Side chain replacements in an antibody Fv against a Vapseptimavirus VAP7 DUF4326 protein

The surface that this antibody Fv covers on the DUF4326 domain-containing protein of Vapseptimavirus VAP7 is a mix of loops and helices. A glycine-rich loop, with methionine and tyrosine close by, lies alongside helical leucines and several polar and charged side chains. All structures here are computed, and the effect of each replacement is likewise inferred from a predicted interface rather than measured.

Target sequence: MAKCKAVHKNFNKYDVYIGRGGMWGNYAFEEGMTRSQAIAAYEKYLLADELLMAQLPTLIGKRLGCYCRREDDPTKSKPCHGDIIAKYVNRLGNPFFKSFTKRIMGLHRKHFPNSGVTIP

Starting binder: VH: QVQLVQSGGGVVQPRRSLRLSCAASGFTFSHYFMHWVRQAPGKGLEWVAVILHNPGHTYYADSVKGRFTVSRDNSKNTLYLQMNSLRAEDTSVYYCARFNPLPLPSGYYTYAIDTWGQGTLVTVSS VL: QPVLTQPPSASGSPGQRVTISCSGSSSDIGDLDINWYQQLPGTAPKLLIYSDDNRPSGVPDRFSGSKSGTSASLAISGLQSEDEAVYYCAALGESLNSPAVFGGGTKLTVL

Folding the sequences together gives this model.
Amino acid sequence: MAKCKAVHKNFNKYDVYIGRGGMWGNYAFEEGMTRSQAIAAYEKYLLADELLMAQLPTLIGKRLGCYCRREDDPTKSKPCHGDIIAKYVNRLGNPFFKSFTKRIMGLHRKHFPNSGVTIP
Amino acid sequence: QVQLVQSGGGVVQPRRSLRLSCAASGFTFSHYFMHWVRQAPGKGLEWVAVILHNPGHTYYADSVKGRFTVSRDNSKNTLYLQMNSLRAEDTSVYYCARFNPLPLPSGYYTYAIDTWGQGTLVTVSS
Amino acid sequence: QPVLTQPPSASGSPGQRVTISCSGSSSDIGDLDINWYQQLPGTAPKLLIYSDDNRPSGVPDRFSGSKSGTSASLAISGLQSEDEAVYYCAALGESLNSPAVFGGGTKLTVL
Repeated sequence: MAKCKAVHKNFNKYDVYIGRGGMWGNYAFEEGMTRSQAIAAYEKYLLADELLMAQLPTLIGKRLGCYCRREDDPTKSKPCHGDIIAKYVNRLGNPFFKSFTKRIMGLHRKHFPNSGVTIP
Repeated sequence: QVQLVQSGGGVVQPRRSLRLSCAASGFTFSHYFMHWVRQAPGKGLEWVAVILHNPGHTYYADSVKGRFTVSRDNSKNTLYLQMNSLRAEDTSVYYCARFNPLPLPSGYYTYAIDTWGQGTLVTVSS
Repeated sequence: QPVLTQPPSASGSPGQRVTISCSGSSSDIGDLDINWYQQLPGTAPKLLIYSDDNRPSGVPDRFSGSKSGTSASLAISGLQSEDEAVYYCAALGESLNSPAVFGGGTKLTVL
């Protein structure tokens, strides 16, 4: 199963925009945070948001467009909240995370009852 | 059909308050970010505020920060803008608008403001 | 936060092609997803183009968008009298907690 990953939108094709202004922006960020603090804050924010968690299945195998990760130049690549999104998306369908997959698919069906999205 | 129907405008004196409403229908309101955008007479569009699907997260343009409050009641499918300490420069048509996923040729989605209410005129006049 | 600059006016005759430009105050408009809105007199804006060059359902294909380098463009071919409107470019974006910026608008007159 193809892994979800964050890519730089200006240097790579991407499938889903995750920057500011979109659904997947880091709205847990507060001025004065370090990058590490902003990423940790995003993880708590994501895990607490039932609608975002319900949408994780739509991101399986997708390239998440941000301004941080550089596959073309790893020396300029920086961690971002897209890494957190990808981490939890990539647990879906993994046999070590069966209860997580069941919970997320339950949320997905609750919020999107007409969706045809399945875990391969 | 997706529809945003606005109400609550009018003529008010400076330093007074006014509350605008925007009633949504034809979509699952609780799933969408909602925006307010205003337009002064004869002028262009100015973004005012956004509220996320999670009502605790709000953001404002600097020109209104501290005076305006955006809120939503997901059980009533209604978006609000509370405007306090109104000034003459707040005179505008106020639009509510939906932030919507839109398809890309790849089969995936991006986001844009796509659906606008009809607009509500607020006139701040001494 | 970027400033989006448009010419204040444009004109064309019926059947002609008109292009309306949108440029950023910084060199970085290429990093922004550019949307275009049409506002007919006395009405709310309507989305014409999103993500630089995509048309929503119901927008005729004579409306097209493009972006290169430091500039975005809206082109209207086969100009019609009902195209007389104000056209806004908009960016969704890169500013922390500033999800939308609008250009100043271009008033299109059909001669």

Numbering is sequential along each chain and follows no antibody scheme. Binder residues are marked heavy or light, and all others belong to the target. Each variant is made from the parent sequence, meaning the best design up to that point.

Variant 1 combines heavy P103I in CDR-H3 with light D31G in CDR-L1. Heavy Pro103 has no lasting target contact, while light Asp31 hydrogen bonds to Asn10 and, through its backbone, to Lys9 and Tyr67. This form of the binder is predicted to grip the target more tightly and becomes the parent sequence. Heavy Ile103 also lacks a lasting contact, and light Gly31 only grazes Lys9 and Tyr67. Among shifts elsewhere, heavy Tyr109 gains a backbone hydrogen bond with Asp15. The loops may settle better, but neither replacement can be credited alone.

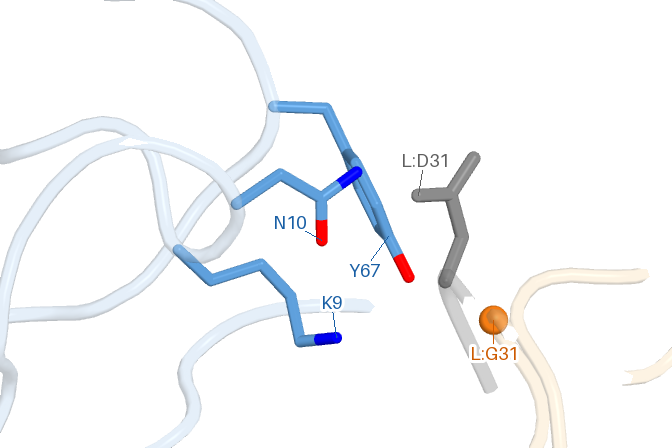
Light D31G is shown with the old side chain in gray, the new residue in orange, and target Lys9, Asn10 and Tyr67 in blue. Dashes in these pictures mark polar contacts in a single prediction; the text counts only contacts that most of the models share.

Variant 2 carries heavy H31Y in CDR-H1, where the histidine rests against Leu51, His111 and Phe112. Relative to the parent sequence, it is predicted to be a far poorer binder, and it is dropped. No reliable placement on the target emerges, so there are no contacts to explain the loss.

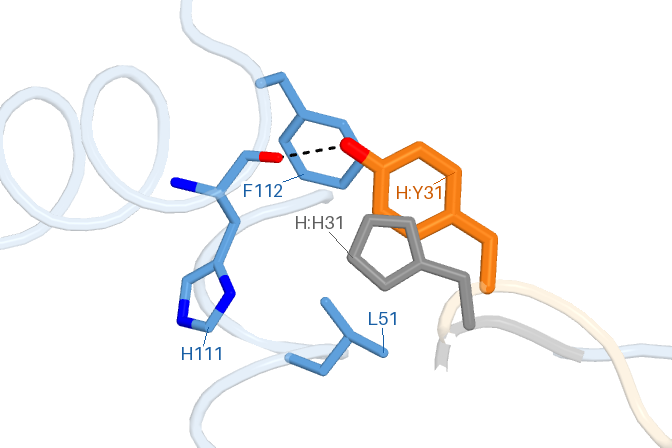
Heavy H31Y is shown with target Leu51, His111 and Phe112.

Variant 3 carries heavy Y111D in CDR-H3, replacing a ring that lies against Tyr17, Gly22 and Met23. This pushes predicted binding upward, and the replacement is kept. The aspartate only brushes Tyr17 and Gly22, and heavy Phe99 and heavy Tyr108 lose some packing. However, heavy Pro101 now meets Met23, and light Asp33 hydrogen bonds to Tyr14. Removing the bulky ring may let these other residues approach the target.

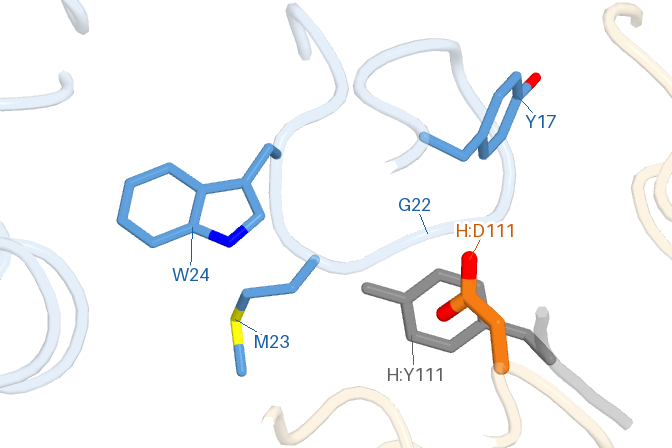
Heavy Y111D is shown with target Tyr17, Gly22, Met23 and Trp24.

Variant 4 makes the replacement heavy F99Q in CDR-H3, where the phenylalanine sits on Gly22. The computed effect on binding is strongly unfavorable, and the parent sequence stands. The glutamine hydrogen bonds to the backbone of Gly21, and heavy Pro105 picks up Val117. Glycine leaves its backbone open to a flat ring, and a flexible amide is probably a poor substitute for that cover.

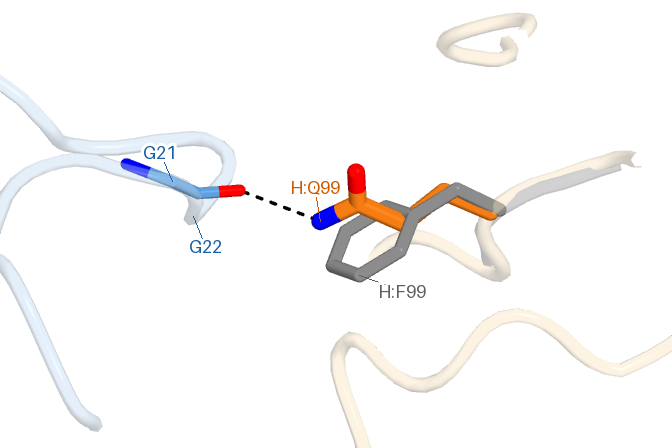
Heavy F99Q is shown with target Gly21 and Gly22.

Variant 5, heavy F99S, exchanges the same ring on Gly22 for a small hydroxyl side chain. Introduced into this binder, it is a large setback for modelled binding and is not kept. The serine makes no stable contact, although heavy Asp111 settles onto Gly22. Both polar replacements thus suggest that this spot needs nonpolar bulk.

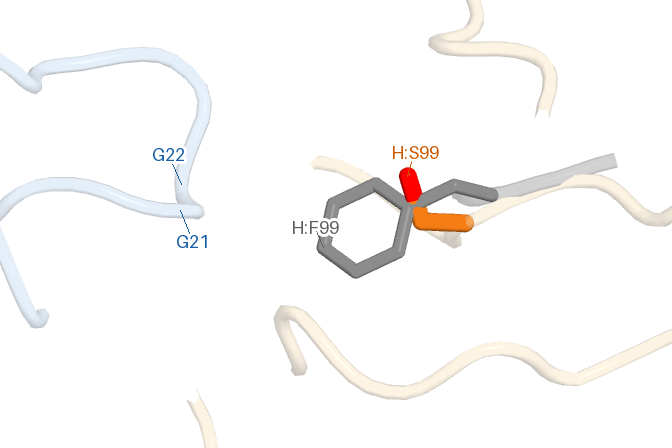
Heavy F99S is shown with target Gly21 and Gly22.

Variant 6 pairs heavy N54L in CDR-H2 with heavy L102Y in CDR-H3. The asparagine lightly contacts Asp49, and the original leucine skims Met23 and Gln55. The prediction reads as a loss for binding, so neither is retained. Heavy Leu54 just reaches Ala48 and Asp49, and heavy Tyr102 lies against Gln55 and Phe112, while heavy Phe33 loses Gly22. The added bulk may lift the binder from the glycine loop, though the two effects cannot be separated.

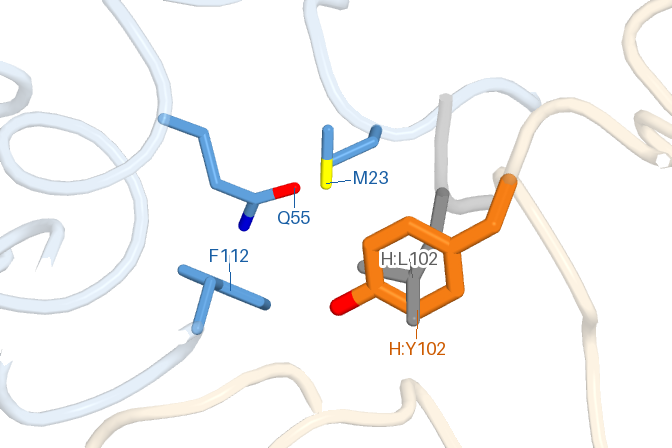
Heavy L102Y is shown with target Met23, Gln55 and Phe112.

Variant 7 carries heavy P101S, at a CDR-H3 proline that leans on Met23. The serine form is expected to hold the target more tightly and becomes the parent sequence. It keeps the Met23 packing and adds a hydrogen bond to that residue's backbone. Nearby, heavy Phe99 gains Gly21, heavy Leu102 gains Met23, and heavy Leu104 gains Phe112. Serine can donate hydrogen bonds and frees the backbone from proline's ring, and either property may help the loop fit.

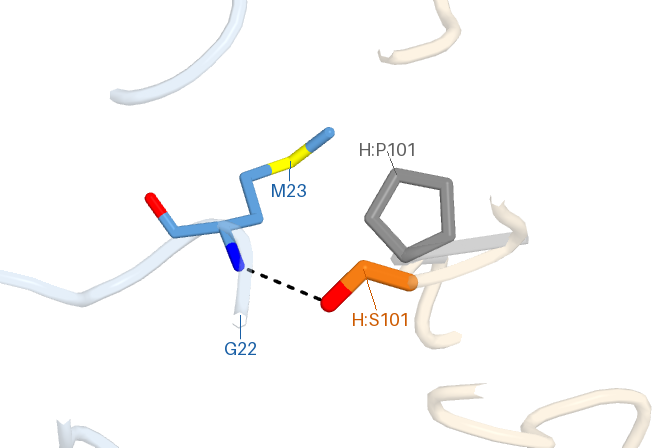
Heavy P101S is shown with target Gly22 and Met23.

Variant 8 combines heavy L52V and heavy Y59W in CDR-H2. Both original residues press against Tyr27, and heavy Tyr59 also hydrogen bonds to its backbone. Compared with the parent sequence, the pair gives a much poorer predicted binder and is discarded. Both new side chains still meet Tyr27, but the hydrogen bond disappears, as does the contact of heavy Leu104 with Phe112. The fit around Tyr27 is probably sensitive to shape, though either replacement could be responsible.

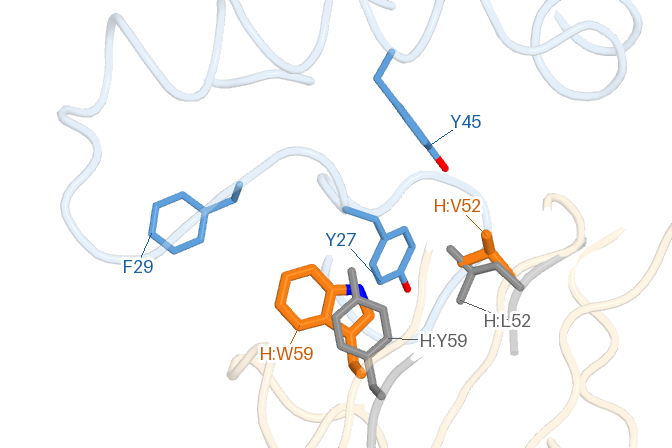
Heavy L52V and heavy Y59W are shown with target Tyr27, Phe29 and Tyr45.

Variant 9 carries light G31H, at a glycine whose backbone by now hydrogen bonds to Lys9 and Tyr67. This leaves predicted binding about where it is, and glycine stays. The histidine keeps the backbone bond to Lys9 and trades the one to Tyr67 for packing and hydrogen bonding with Asn10. The exchange appears to be roughly even.

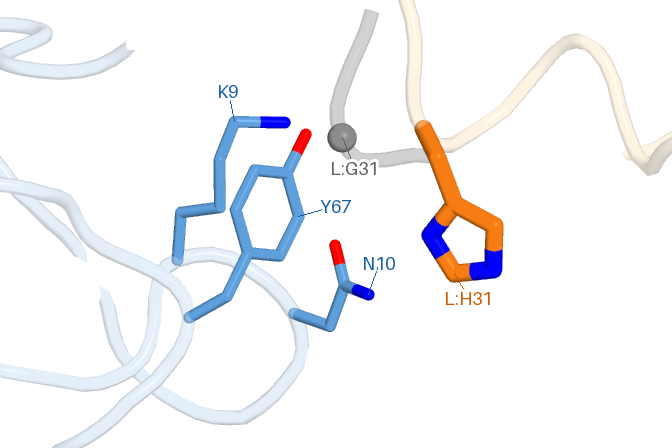
Light G31H is shown with target Lys9, Asn10 and Tyr67.

Variant 10 carries heavy N54R, where the asparagine has only a glancing contact with Asp49. It has essentially no effect on computed binding and is not carried forward. The arginine does form a salt bridge with Asp49. The cost of stripping water from the charges and ordering a long side chain may cancel the benefit.

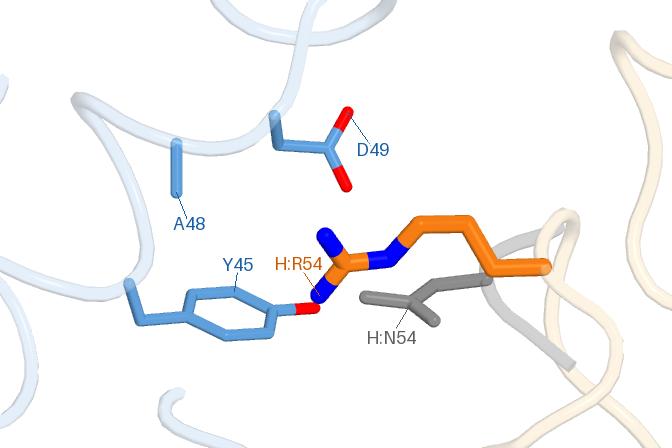
Heavy N54R is shown with target Tyr45, Ala48 and Asp49.

Variant 11 makes the replacement heavy P105Q in CDR-H3, where the proline rests on Val117. In this binder it is a setback for predicted binding, and proline stays. The glutamine finds no regular partner, and Tyr67 hydrogen bonds to light Glu94 in place of light Gly31. Proline likely supplies a small nonpolar contact, useful loop stiffness, or both.

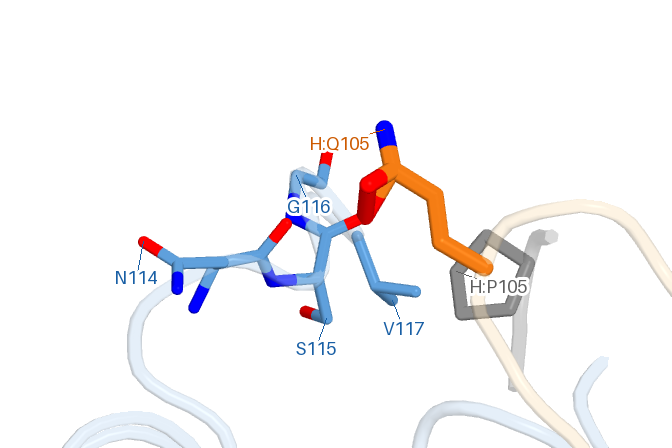
Heavy P105Q is shown with target Asn114, Ser115, Gly116 and Val117.

Variant 12 carries heavy L52M, replacing the leucine that sits against Tyr27. The modelled result amounts to a loss for binding, and the parent sequence stands. Methionine meets Tyr27 too, so the contacts do not explain the difference. The branched, less flexible leucine may simply suit the ring better.

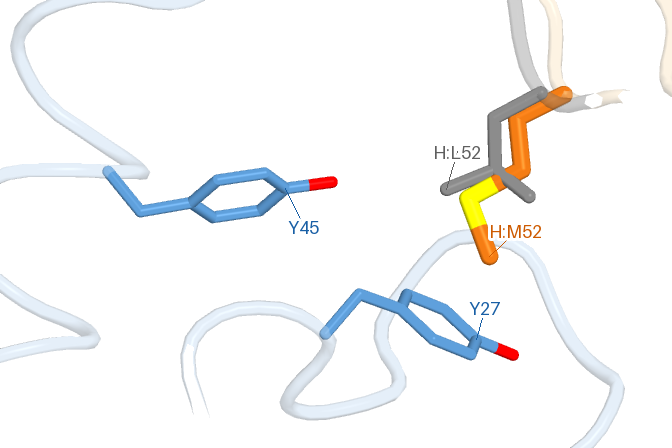
Heavy L52M is shown with target Tyr27 and Tyr45.

Variant 13 carries heavy H31L. The histidine contacts Leu51, His111 and Phe112, and in this parent sequence it also hydrogen bonds to His111. The leucine form is predicted to grip the target far less tightly and is dropped. It keeps Leu51 and Phe112 but loses His111, which suggests that nonpolar packing alone is insufficient on this partly polar patch.

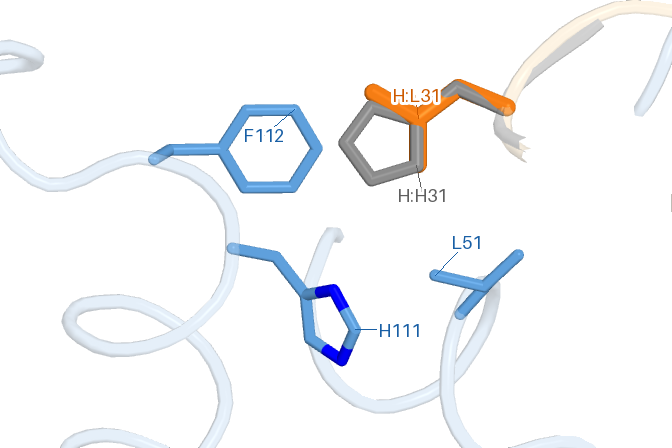
Heavy H31L is shown with target Leu51, His111 and Phe112.

Variant 14, heavy F33Y, adds a hydroxyl to the CDR-H1 ring that spans Gly22, Met23 and Tyr27. Relative to the parent sequence, this makes a far poorer binder in the prediction, and phenylalanine stays. The tyrosine retains those partners and hydrogen bonds to the Met23 backbone, but heavy Leu104 loses Phe112 and light Gly31 loses its bond to Tyr67. Making room for the hydroxyl may shift the wider interface.

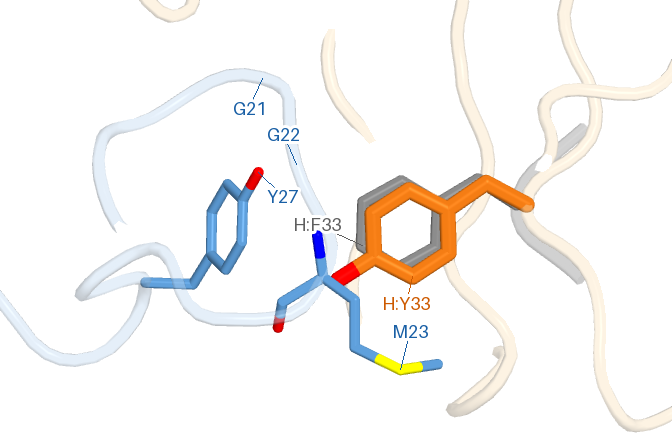
Heavy F33Y is shown with target Gly21, Gly22, Met23 and Tyr27.

Variant 15 combines heavy F33N with heavy L52F. The original phenylalanine covers Gly22, Met23 and Tyr27, and the leucine adjoins Tyr27. Together they push expected binding sharply downward, and neither is kept. The modelled complex is too uncertain to assign contacts. A ring at heavy position 52 plausibly cannot stand in for the one removed, but the individual effects are unknown.

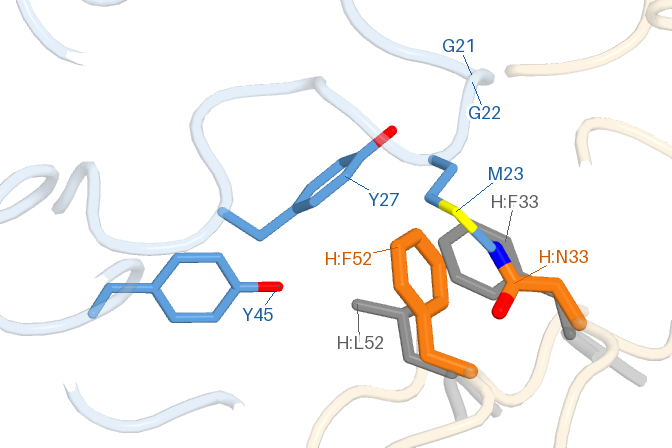
Heavy F33N and heavy L52F are shown with target Gly21, Gly22, Met23, Tyr27 and Tyr45.

Variant 16 carries light E94D in CDR-L3, shortening a glutamate that grazes Arg20 and Tyr67. There is no appreciable effect on predicted binding, and glutamate stays. The aspartate retains only a faint contact with Arg20. With the charge preserved and the contact so loose, length probably matters little.

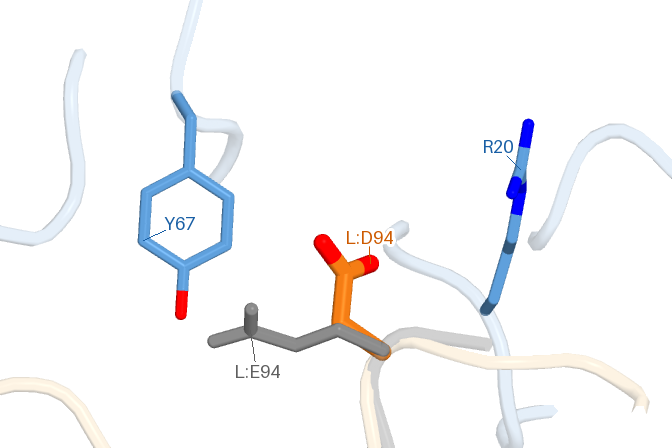
Light E94D is shown with target Arg20 and Tyr67.

Variant 17 repeats heavy H31Y, on a parent sequence that has since acquired heavy Y111D and heavy P101S. The histidine lies against Leu51, His111 and Phe112 and hydrogen bonds to His111. Introduced into this binder, the replacement is an improvement for predicted binding and is kept. The tyrosine holds the same partners and hydrogen bonds to both the side chain and backbone of His111. Heavy Leu104 gains Thr58, while heavy Ile103 leaves Val16 and heavy Pro105 leaves Val117. The contrast with variant 2 suggests that the intervening CDR-H3 replacements seat the binder so that the longer ring fits.

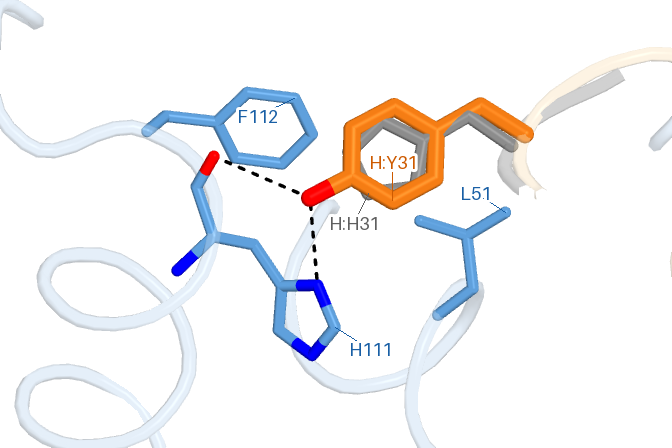
Heavy H31Y is shown with target Leu51, His111 and Phe112.

Variant 17 is the best design overall, carrying heavy H31Y, P101S, P103I and Y111D together with light D31G. It is predicted to bind far better than the starting design, and its interface is modelled with confidence.

Final binder: VH: QVQLVQSGGGVVQPRRSLRLSCAASGFTFSYYFMHWVRQAPGKGLEWVAVILHNPGHTYYADSVKGRFTVSRDNSKNTLYLQMNSLRAEDTSVYYCARFNSLILPSGYYTDAIDTWGQGTLVTVSS VL: QPVLTQPPSASGSPGQRVTISCSGSSSDIGGLDINWYQQLPGTAPKLLIYSDDNRPSGVPDRFSGSKSGTSASLAISGLQSEDEAVYYCAALGESLNSPAVFGGGTKLTVL

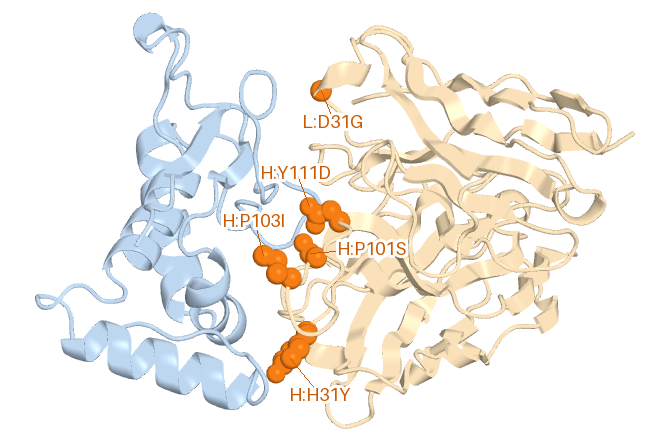
The whole final complex is shown with the target in pale blue, the binder in pale orange, and side chains that differ from the start as orange spheres.

The predictions favor a binder that fits closely over Gly21, Gly22, Met23 and Tyr27. That means phenylalanine at heavy positions 33 and 99, leucine at heavy 52, and serine at heavy 101 to bond with the Met23 backbone. Aspartate is preferred to the bulkier tyrosine at heavy 111, and proline to glutamine at heavy 105. The patch formed by Leu51, His111 and Phe112 favors a ring that can hydrogen bond at heavy 31, with tyrosine ahead of histidine only in the background containing heavy Ser101 and heavy Asp111.

The predictions disfavor polar replacements at heavy 99, an added hydroxyl at heavy 33, leucine at heavy 31, and the tested changes of shape around Tyr27. They tolerate arginine at heavy 54, histidine at light 31 and aspartate at light 94 without rewarding them. A new hydrogen bond or salt bridge is not enough by itself to raise predicted binding, and polar contacts look most useful where the packing over the glycine loop stays intact.